The starting design is an antibody Fv modelled against a bacterial DUF1653 domain-containing protein, which it meets mainly through its light chain.

Target: MSMKTGLYRHYKGKDYFVFQIAHHSETHEPLVVYRCLYGDYSWWVRPMDMFTESVELAGESIARFRFVRELDEQEIRQYAAPAVGDGALE

Starting design: VH: EVQLVQSGAEVKKPGESLKISCKGSGYTFTSYAIGWVRQMPGKGLEWMGIIYLGSSATRYSPSFQGQVTISADKSITTAYLQWSSLKASDTAMYYCARSIKSYSPTAFALWGQGTLVTVSS VL: DIVMTQTPLSSPVTLGQPASISCRSSQSLDSLPPDGSLSWLQQRPGQPPRLLIYEDELQFSGVPDRFSGSGAGTDFTLKISRVEAEDVGVYYCMQNAIFPLTFGGGTKVEIK

In silico complex, binder last:
């Protein structure tokens, strides 16, 4: 199953930009390319199975990362912009 | 039933070799990691190392690097912990534990019953 | 290596009263984004450890609601809202932020 790109919220409440689904060149495993929308705005990669799994919190099964919404082209440019310092994008 | 079953208690002399086992059942063995944890008599827990059953990669605690070997046989869903030459200080309870998630050793959710190893002259 | 320090070492508690166990790490456990990296284990007398809480605050399946985890950075807490007789045992925190994985020294909970 493919997943949507766009804005996601982690169970701890922080927001992330999912840019692309990539594939590992040797194993072909799907990998989620995503960015912190806080702090140093660093980029990360993890297996799609791990990104999309559910966790249990207070007796309920919830998404590790909850899909919030898709982004338009302007928003994608904004969230992919180079970091200019702590807490900001260009 | 999802479980880890360890081999039985061992009484050994210093200098002898030993290989203890941890058999996983009821789940896809190669999708998880198995860690080994030592508990010396009356003491707390010590992480010894971990094997990732998908890749067969291992990581060891610096305190146990070169002291033990962690391995697995995927065909019989079994992980192993072995010593080439036991010391009296190896007397302890040894637990195997499986990771909570298939790709992340974030926690150890499933624990074996333990194998008591006694090393004395 | 990250040193995990638990307090108190022993926590005698009256049945039905709350218990609170502290775990402090020698350096921040702010996990690489964004998952938690602190778990709590219970070891009843004569039994293997049992997972209660993982990723700082996530309650593992089958664990009673009276167990809750909280904290961030270097300071973490396990709370038992109403201690029952079956809660007697030693509680350990464990971090998986950085290898080697390390445990706290344990906190013994007992009924007084």
């Amino acid at each position: 199953m493919s997943m949507k790109t766009g804005l996601y919220r982690h169970y701890k409440g922080k927001d992330y930009f999912v840019f692309q689904i990539a594939h590992h060149s040797e194993t072909h495993e799907p990998l989620v390319v995503y960015r912190c929308l806080y702090g140093d705005y660093s980029w990360w990669v993890r297996p799609m199975d791990m990104f999309t799994e559910s966790v249990e919190l207070a007796g309920e099964s919830i998404a590790r990362f909850r899909f919030v919404r898709e982004l338009d082209e302007q928003e994608i440019r904004q969230y992919a912009a180079p970091a200019v310092g702590d807490g900001a994008l260009e | 039933e999802v479980q880890l079953v360890q081999s039985g208690a061992e009484v050994k002399k210093p200098g002898e070799s030993l290989k203890i086992s941890c058999k996983g059942s009821g789940y896809t063995f190669t999708s998880y990691a198995i860690g080994w944890v030592r508990q010396m008599p009356g003491k707390g827990l010590e992480w010894m190392g971990i094997i990732y059953l998908g890749s067969s990669a291992t990581r060891y605690s610096p305190s146990f690097q070169g002291q033990v070997t962690i391995s697995a046989d995927k065909s019989i869903t079994t992980a192993y912990l072995q010593w080439s030459s036991l010391k009296a200080s190896d007397t302890a309870m040894y637990y195997c534990a499986r990771s909570i998630k298939s790709y992340s050793p974030t926690a150890f959710a499933l624990w074996g019953q333990g194998t008591l190893v006694t090393v004395s002259s | 290596d990250i040193v995990m320090t638990q307090t108190p070492l022993s926590s005698p508690v009256t049945l039905g009263q709350p218990a609170s166990i502290s775990c402090r790490s020698s350096q921040s456990l702010d996990s690489l984004p964004p998952d938690g990296s602190l778990s709590w284990l219970q070891q009843r007398p004569g039994q293997p450890p049992r997972l209660l809480i993982y990723e700082d605050e996530l309650q593992f399946s089958g664990v009673p609601d009276r167990f809750s985890g909280s904290g961030a950075g270097t300071d973490f807490t396990l709370k038992i809202s109403r201690v029952e007789a079956e809660d007697v045992g030693v509680y350990y925190c464990m971090q998986n932020a950085i290898f080697p994985l390390t445990f706290g020294g344990g906190t013994k909970v007992e009924i007084k």

All structures and outcomes here come from computation, and none reflects a measured affinity. Binder residues carry H: or L: for the heavy or light chain, target residues have no prefix, and numbering is sequential along each chain.

In CDR-L1, L:Leu32 and L:Pro33 rest on Trp44, and L:Pro34 lies against His10, Tyr16 and Phe65. L:Asp35 hydrogen-bonds to His10 and forms salt bridges with Arg46 and Arg64. In CDR-L2, L:Glu55 pairs with Arg64, L:Asp56 and L:Glu57 pair with Lys12, and L:Leu58 sits among Tyr11, Val55 and Leu57. From CDR-H3, H:Lys101 touches Glu53 and H:Tyr103 touches Met50.

## Round 1

Together, H:S104M, L:L58W and L:Q59N are predicted to be strongly deleterious. The variant cannot be placed reliably on the target, so there are no new contacts to interpret. Tryptophan may overfill the site of L:Leu58, but the other swaps could also matter. The start remains the running best.

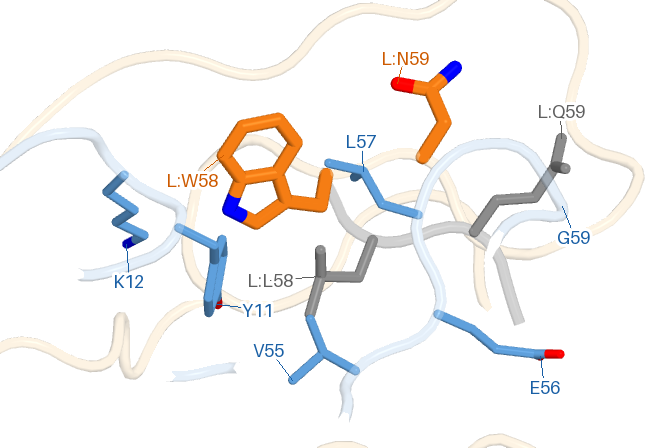
L:L58W and L:Q59N near Tyr11, Val55, Glu56 and Leu57, with old side chains gray, new ones orange and target residues blue. In every panel, a dashed line is a polar contact in that particular model; some don't hold up in repeat predictions, and the text doesn't count them.

## Round 2

L:P33F is predicted to be beneficial and becomes the running best. Proline touches Trp44 and makes backbone hydrogen bonds to Tyr34 and Arg46. Phenylalanine gives up those bonds and lies against Trp44 and Arg46, while neighbouring L:Leu32 gains contact with Asp40 and a backbone hydrogen bond to Tyr38. Either the new ring or a loop freed from proline's constraint could account for the gain.

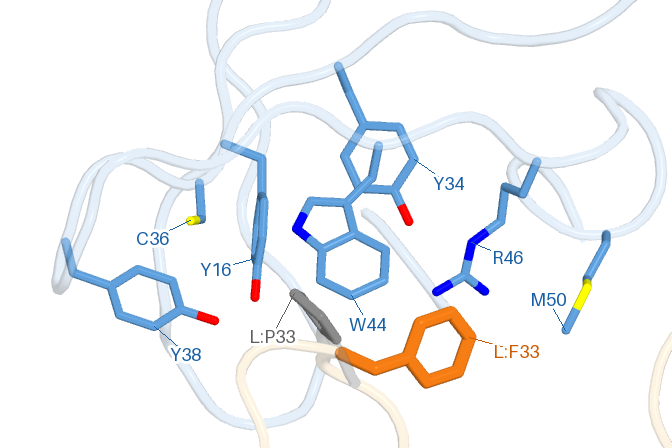
L:P33F with Tyr34, Tyr38, Trp44 and Arg46.

## Round 3

The prediction for H:K101Y is beneficial, and the swap is carried forward. In the previous design, lysine forms a salt bridge with Glu53 but sits close to the positive Arg64. Tyrosine hydrogen-bonds to both and rests against Met50 and Glu53. An uncharged polar ring probably suits a site flanked by opposite charges.

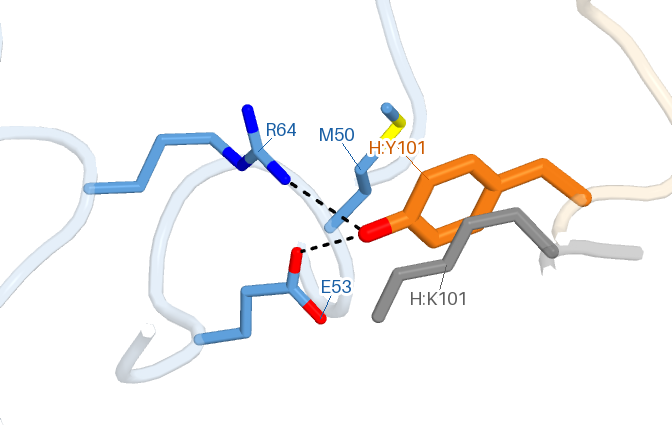
H:K101Y among Met50, Glu53 and Arg64.

## Round 4

Combining L:L32K, L:G36W and L:L58Y is predicted to be strongly deleterious. The lysine pairs with Asp40 and the tryptophan makes a backbone hydrogen bond to Lys12, but the tyrosine loses Tyr11 and Val55. The pose shifts, and H:Tyr101 loses Met50 and its hydrogen bonds. These losses may outweigh the gains, though no single swap can be blamed.

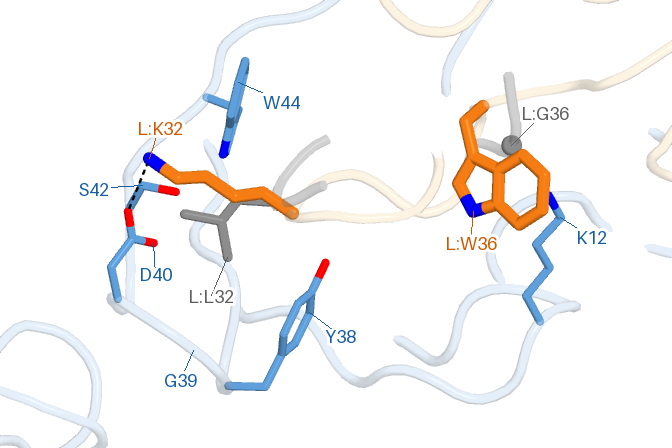
L:L32K and L:G36W with Lys12, Tyr38, Asp40 and Trp44.

## Round 5

L:E57V is predicted to be neutral, leaving the running best unchanged. Valine keeps glutamate's contacts with Tyr11 and Leu57 but loses the salt bridge to Lys12. That bridge appears dispensable, perhaps because L:Asp56 also pairs with the lysine.

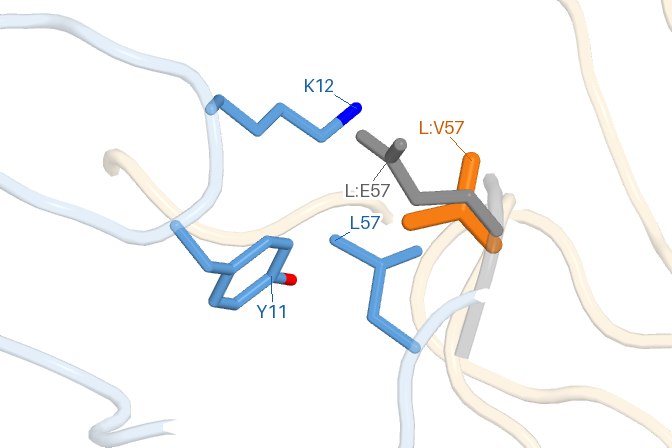
L:E57V beside Tyr11, Lys12 and Leu57.

## Round 6

A strongly deleterious effect is predicted for L:D56Y. Aspartate lies against Lys12 and pairs with its charge, whereas tyrosine only grazes it. L:Pro34 also loses His10 and Phe65. Adjacent acids can reach the same lysine yet differ in importance, and this one seems to matter far more.

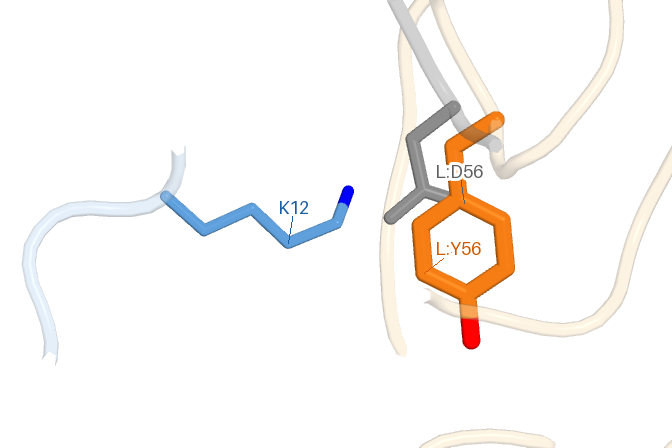
L:D56Y beside Lys12.

## Round 7

As a set, H:I100K, L:S31T and L:E57V are predicted to be beneficial, and all three enter the running best. H:Lys100 forms a salt bridge with Glu53, where isoleucine has no lasting contact. L:Thr31 loses serine's faint touch on Tyr38, and L:Val57 again keeps Tyr11 and Leu57. Since L:E57V alone is neutral, the new salt bridge is a plausible source of the gain, but it is not tested separately.

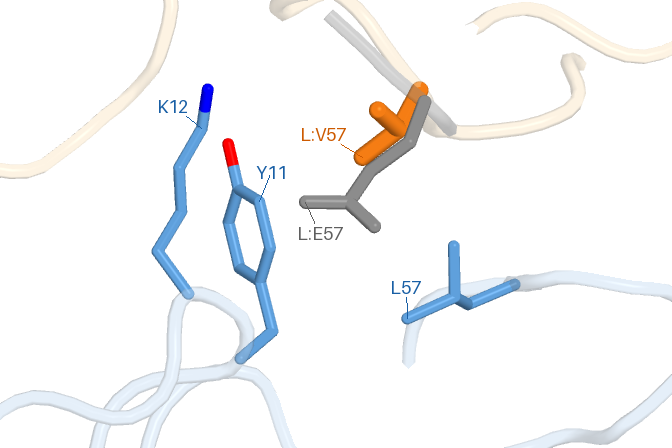
L:E57V with Tyr11, Lys12 and Leu57.

## Round 8

H:K100N, H:Y103F and L:L58I are jointly predicted to be deleterious. Asparagine drops the Glu53 salt bridge, the ring at H:103 moves from Met50 to Arg46 and Pro47, and isoleucine keeps Tyr11 and Val55 but misses Leu57. Any of these changes could contribute.

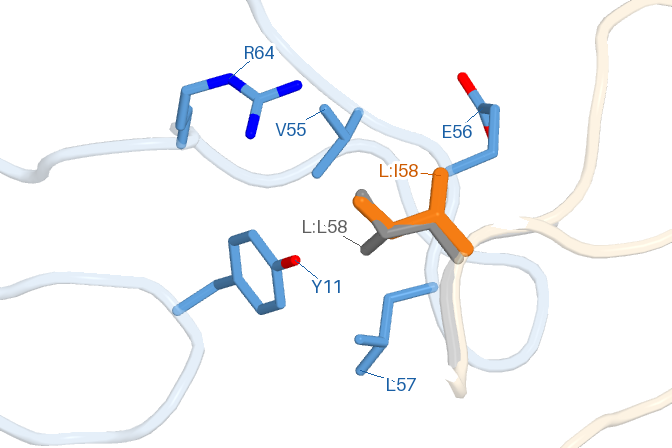
L:L58I near Tyr11, Val55 and Leu57.

## Round 9

For L:F33L, the prediction is neutral, so phenylalanine stays. Leucine holds on to Trp44 but lets go of Arg46. This suggests that the gain in round 2 does not depend on an aromatic ring against the arginine.

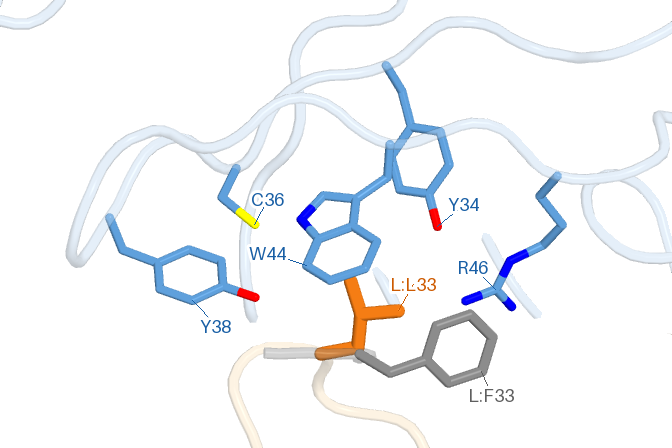
L:F33L near Tyr34, Trp44 and Arg46.

## Round 10

The swaps H:Y103R, L:L32Y and L:Y54F are predicted to be strongly deleterious in combination. Arginine loses Met50 and only brushes Pro47. L:Tyr32 leaves Trp44 to lie along Tyr38, Gly39 and Asp40, and framework position L:54 loses its faint contacts with Val55 and Arg64. The H:Lys100 salt bridge also disappears, so the cost may be spread across both chains.

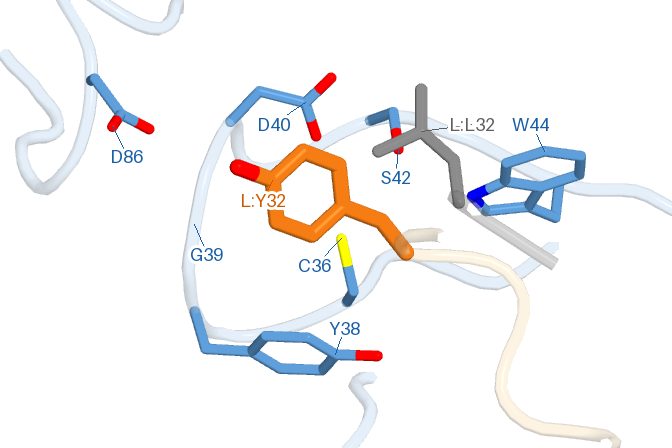
L:L32Y with Tyr38, Gly39, Asp40 and Trp44.

## Round 11

L:D56F is predicted to be strongly deleterious. Like tyrosine, phenylalanine trades the Lys12 salt bridge for a glancing contact. Elsewhere, H:Lys100 loses Glu53, L:Leu32 loses Trp44 and L:Phe33 loses Arg46. Both aromatic swaps point to a need for the negative charge, although their bulk may also hurt.

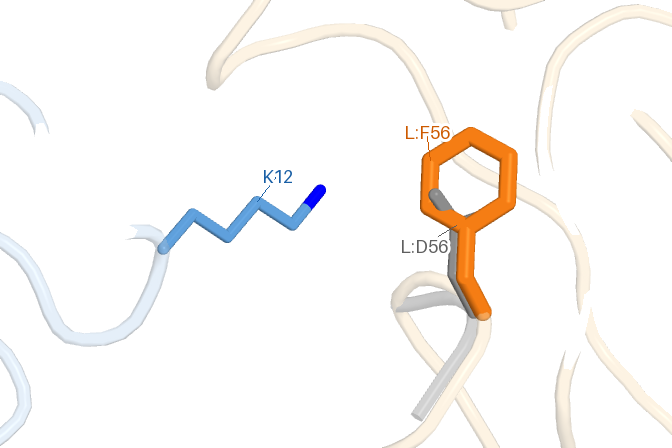
L:D56F next to Lys12.

## Round 12

The predicted effect of L:L58F is deleterious. Phenylalanine meets Tyr11, Val55 and Leu57 just as leucine does, so its own contacts do not explain the result. However, L:Gly36 and L:Glu55 lose their hydrogen bonds to Tyr11, suggesting that the larger ring disturbs its surroundings.

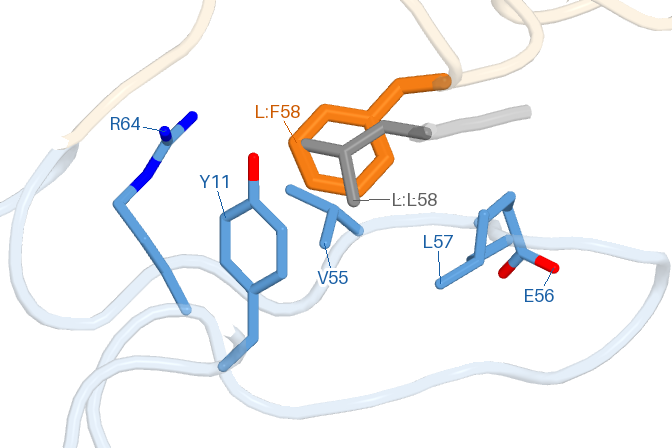
L:L58F among Tyr11, Val55 and Leu57.

## Round 13

L:V57W comes out as neutral in the prediction and is not kept. Tryptophan retains Tyr11 and Leu57 and adds contact with Lys12. With glutamate, valine and tryptophan all tolerated, this position appears much less selective than its neighbours.

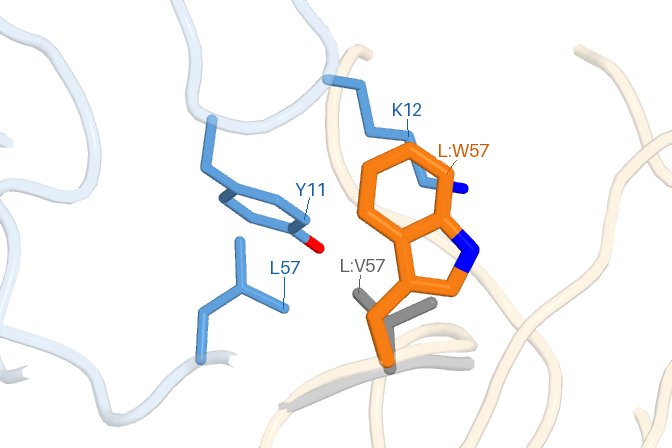
L:V57W beside Tyr11, Lys12 and Leu57.

## Round 14

A neutral outcome is predicted for L:L32I, and leucine stays. Isoleucine loses Asp40 but still touches Trp44, which may be the more useful partner for a hydrophobic side chain here.

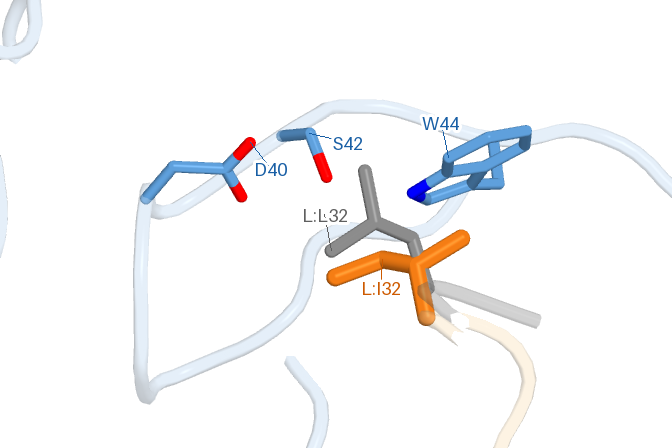
L:L32I near Asp40, Ser42 and Trp44.

## Round 15

L:F33H is predicted to be neutral, so the running best stands. Histidine only skims Trp44 and Arg46, where phenylalanine lies firmly against them. Close packing at this position therefore seems to contribute little.

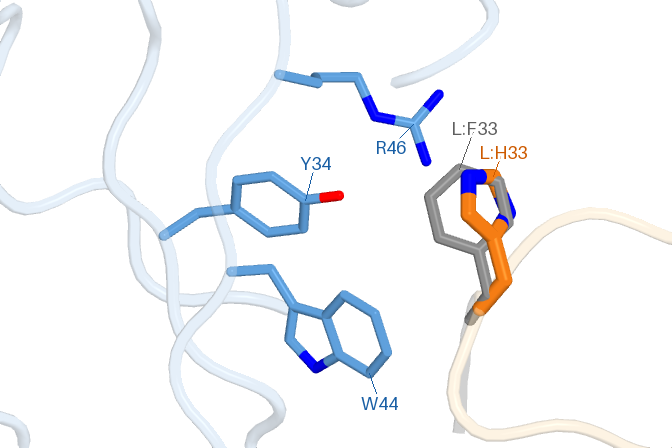
L:F33H with Tyr34, Trp44 and Arg46.

## Round 16

With L:F33Q, the prediction is again neutral, and phenylalanine is retained. Glutamine touches Trp44 and hydrogen-bonds to Tyr34 and Arg46. Since aromatic, aliphatic and polar residues fare alike, the benefit in round 2 most plausibly comes from removing proline.

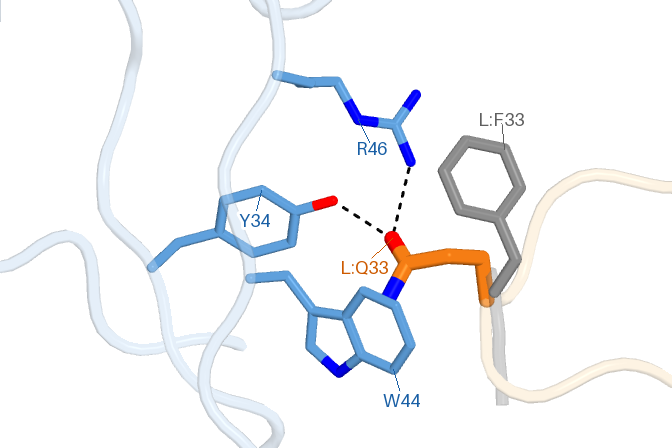
L:F33Q among Tyr34, Trp44 and Arg46.

## Round 17

Made together, L:L32K, L:P34M and L:Y54E are predicted to be strongly deleterious. Lysine pairs with Asp40 while keeping Trp44, and methionine adds Tyr38 to proline's contacts with His10 and Tyr16. Glutamate makes no lasting contact, and packing is lost between H:Tyr101 and Glu53, L:Phe33 and Arg46, and L:Gln59 and Glu56. These mixed changes do not clearly explain so large a drop.

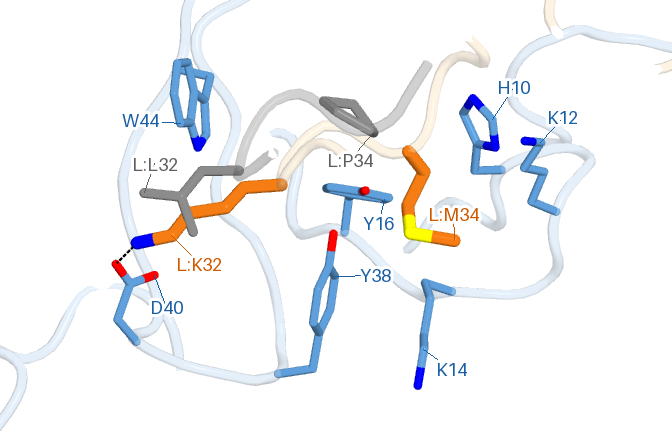
L:P34M and L:L32K with His10, Tyr16, Tyr38, Asp40 and Trp44.

## Round 18

L:D35W is predicted to be deleterious. Tryptophan lies against His10, Tyr16, Tyr34, Trp44 and Phe65 and hydrogen-bonds to Tyr16. It gives up aspartate's hydrogen bond to His10 and salt bridges with Arg46 and Arg64, while L:Leu32 and L:Phe33 lose Trp44. Broad aromatic contact apparently cannot make up for these losses.

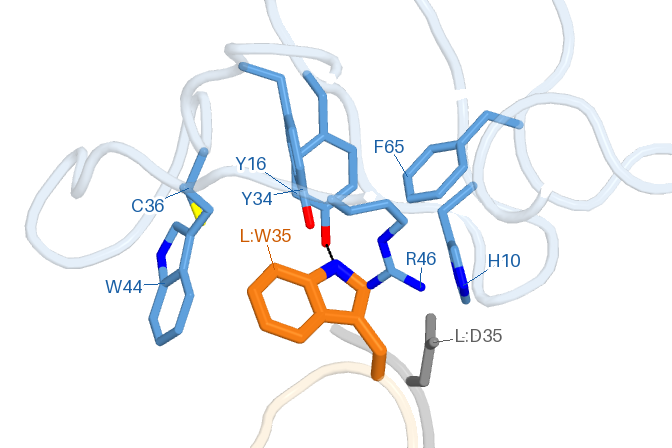
L:D35W among His10, Tyr16, Tyr34, Trp44, Arg46 and Phe65.

## The resulting design

The overall best is the design from round 7, carrying H:I100K, H:K101Y, L:S31T, L:P33F and L:E57V. It is predicted to be far better than the start, with moderate confidence in the modelled interface.

Final design: VH: EVQLVQSGAEVKKPGESLKISCKGSGYTFTSYAIGWVRQMPGKGLEWMGIIYLGSSATRYSPSFQGQVTISADKSITTAYLQWSSLKASDTAMYYCARSKYSYSPTAFALWGQGTLVTVSS VL: DIVMTQTPLSSPVTLGQPASISCRSSQSLDTLFPDGSLSWLQQRPGQPPRLLIYEDVLQFSGVPDRFSGSGAGTDFTLKISRVEAEDVGVYYCMQNAIFPLTFGGGTKVEIK

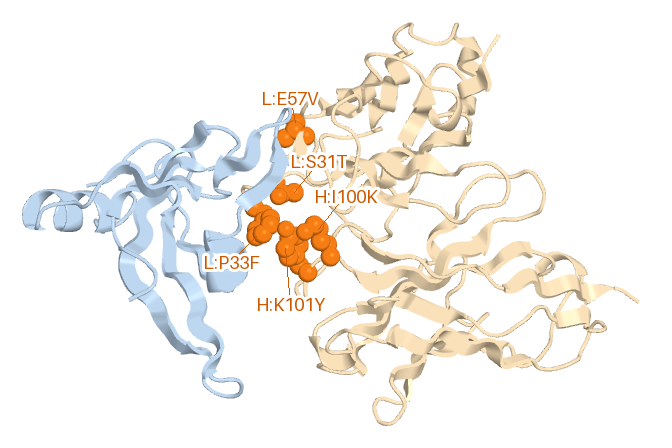
The final complex, with the target pale blue, the binder pale orange and side chains that differ from the start as orange spheres.

Against this target, the predictions favor light-chain acids facing the basic residues: L:Asp56 at Lys12, L:Asp35 at Arg46 and Arg64, and, judging from contacts alone, L:Glu55 at Arg64. In CDR-H3, they favor tyrosine at H:101 to link Glu53 and Arg64, and probably lysine at H:100 to pair with Glu53. H:Tyr103 covers Met50, though it is never varied alone.

The patch formed by Tyr11, Val55 and Leu57 is best served by leucine at L:58 among the residues tried, while Trp44 accepts leucine or isoleucine at L:32. L:57 tolerates varied side chains, as does L:33 once proline is gone. The predictions argue against lysine at H:101, close to Arg64, and against aromatic replacements for L:Asp35, L:Asp56 or L:Leu58, even where the larger side chain touches more of the target.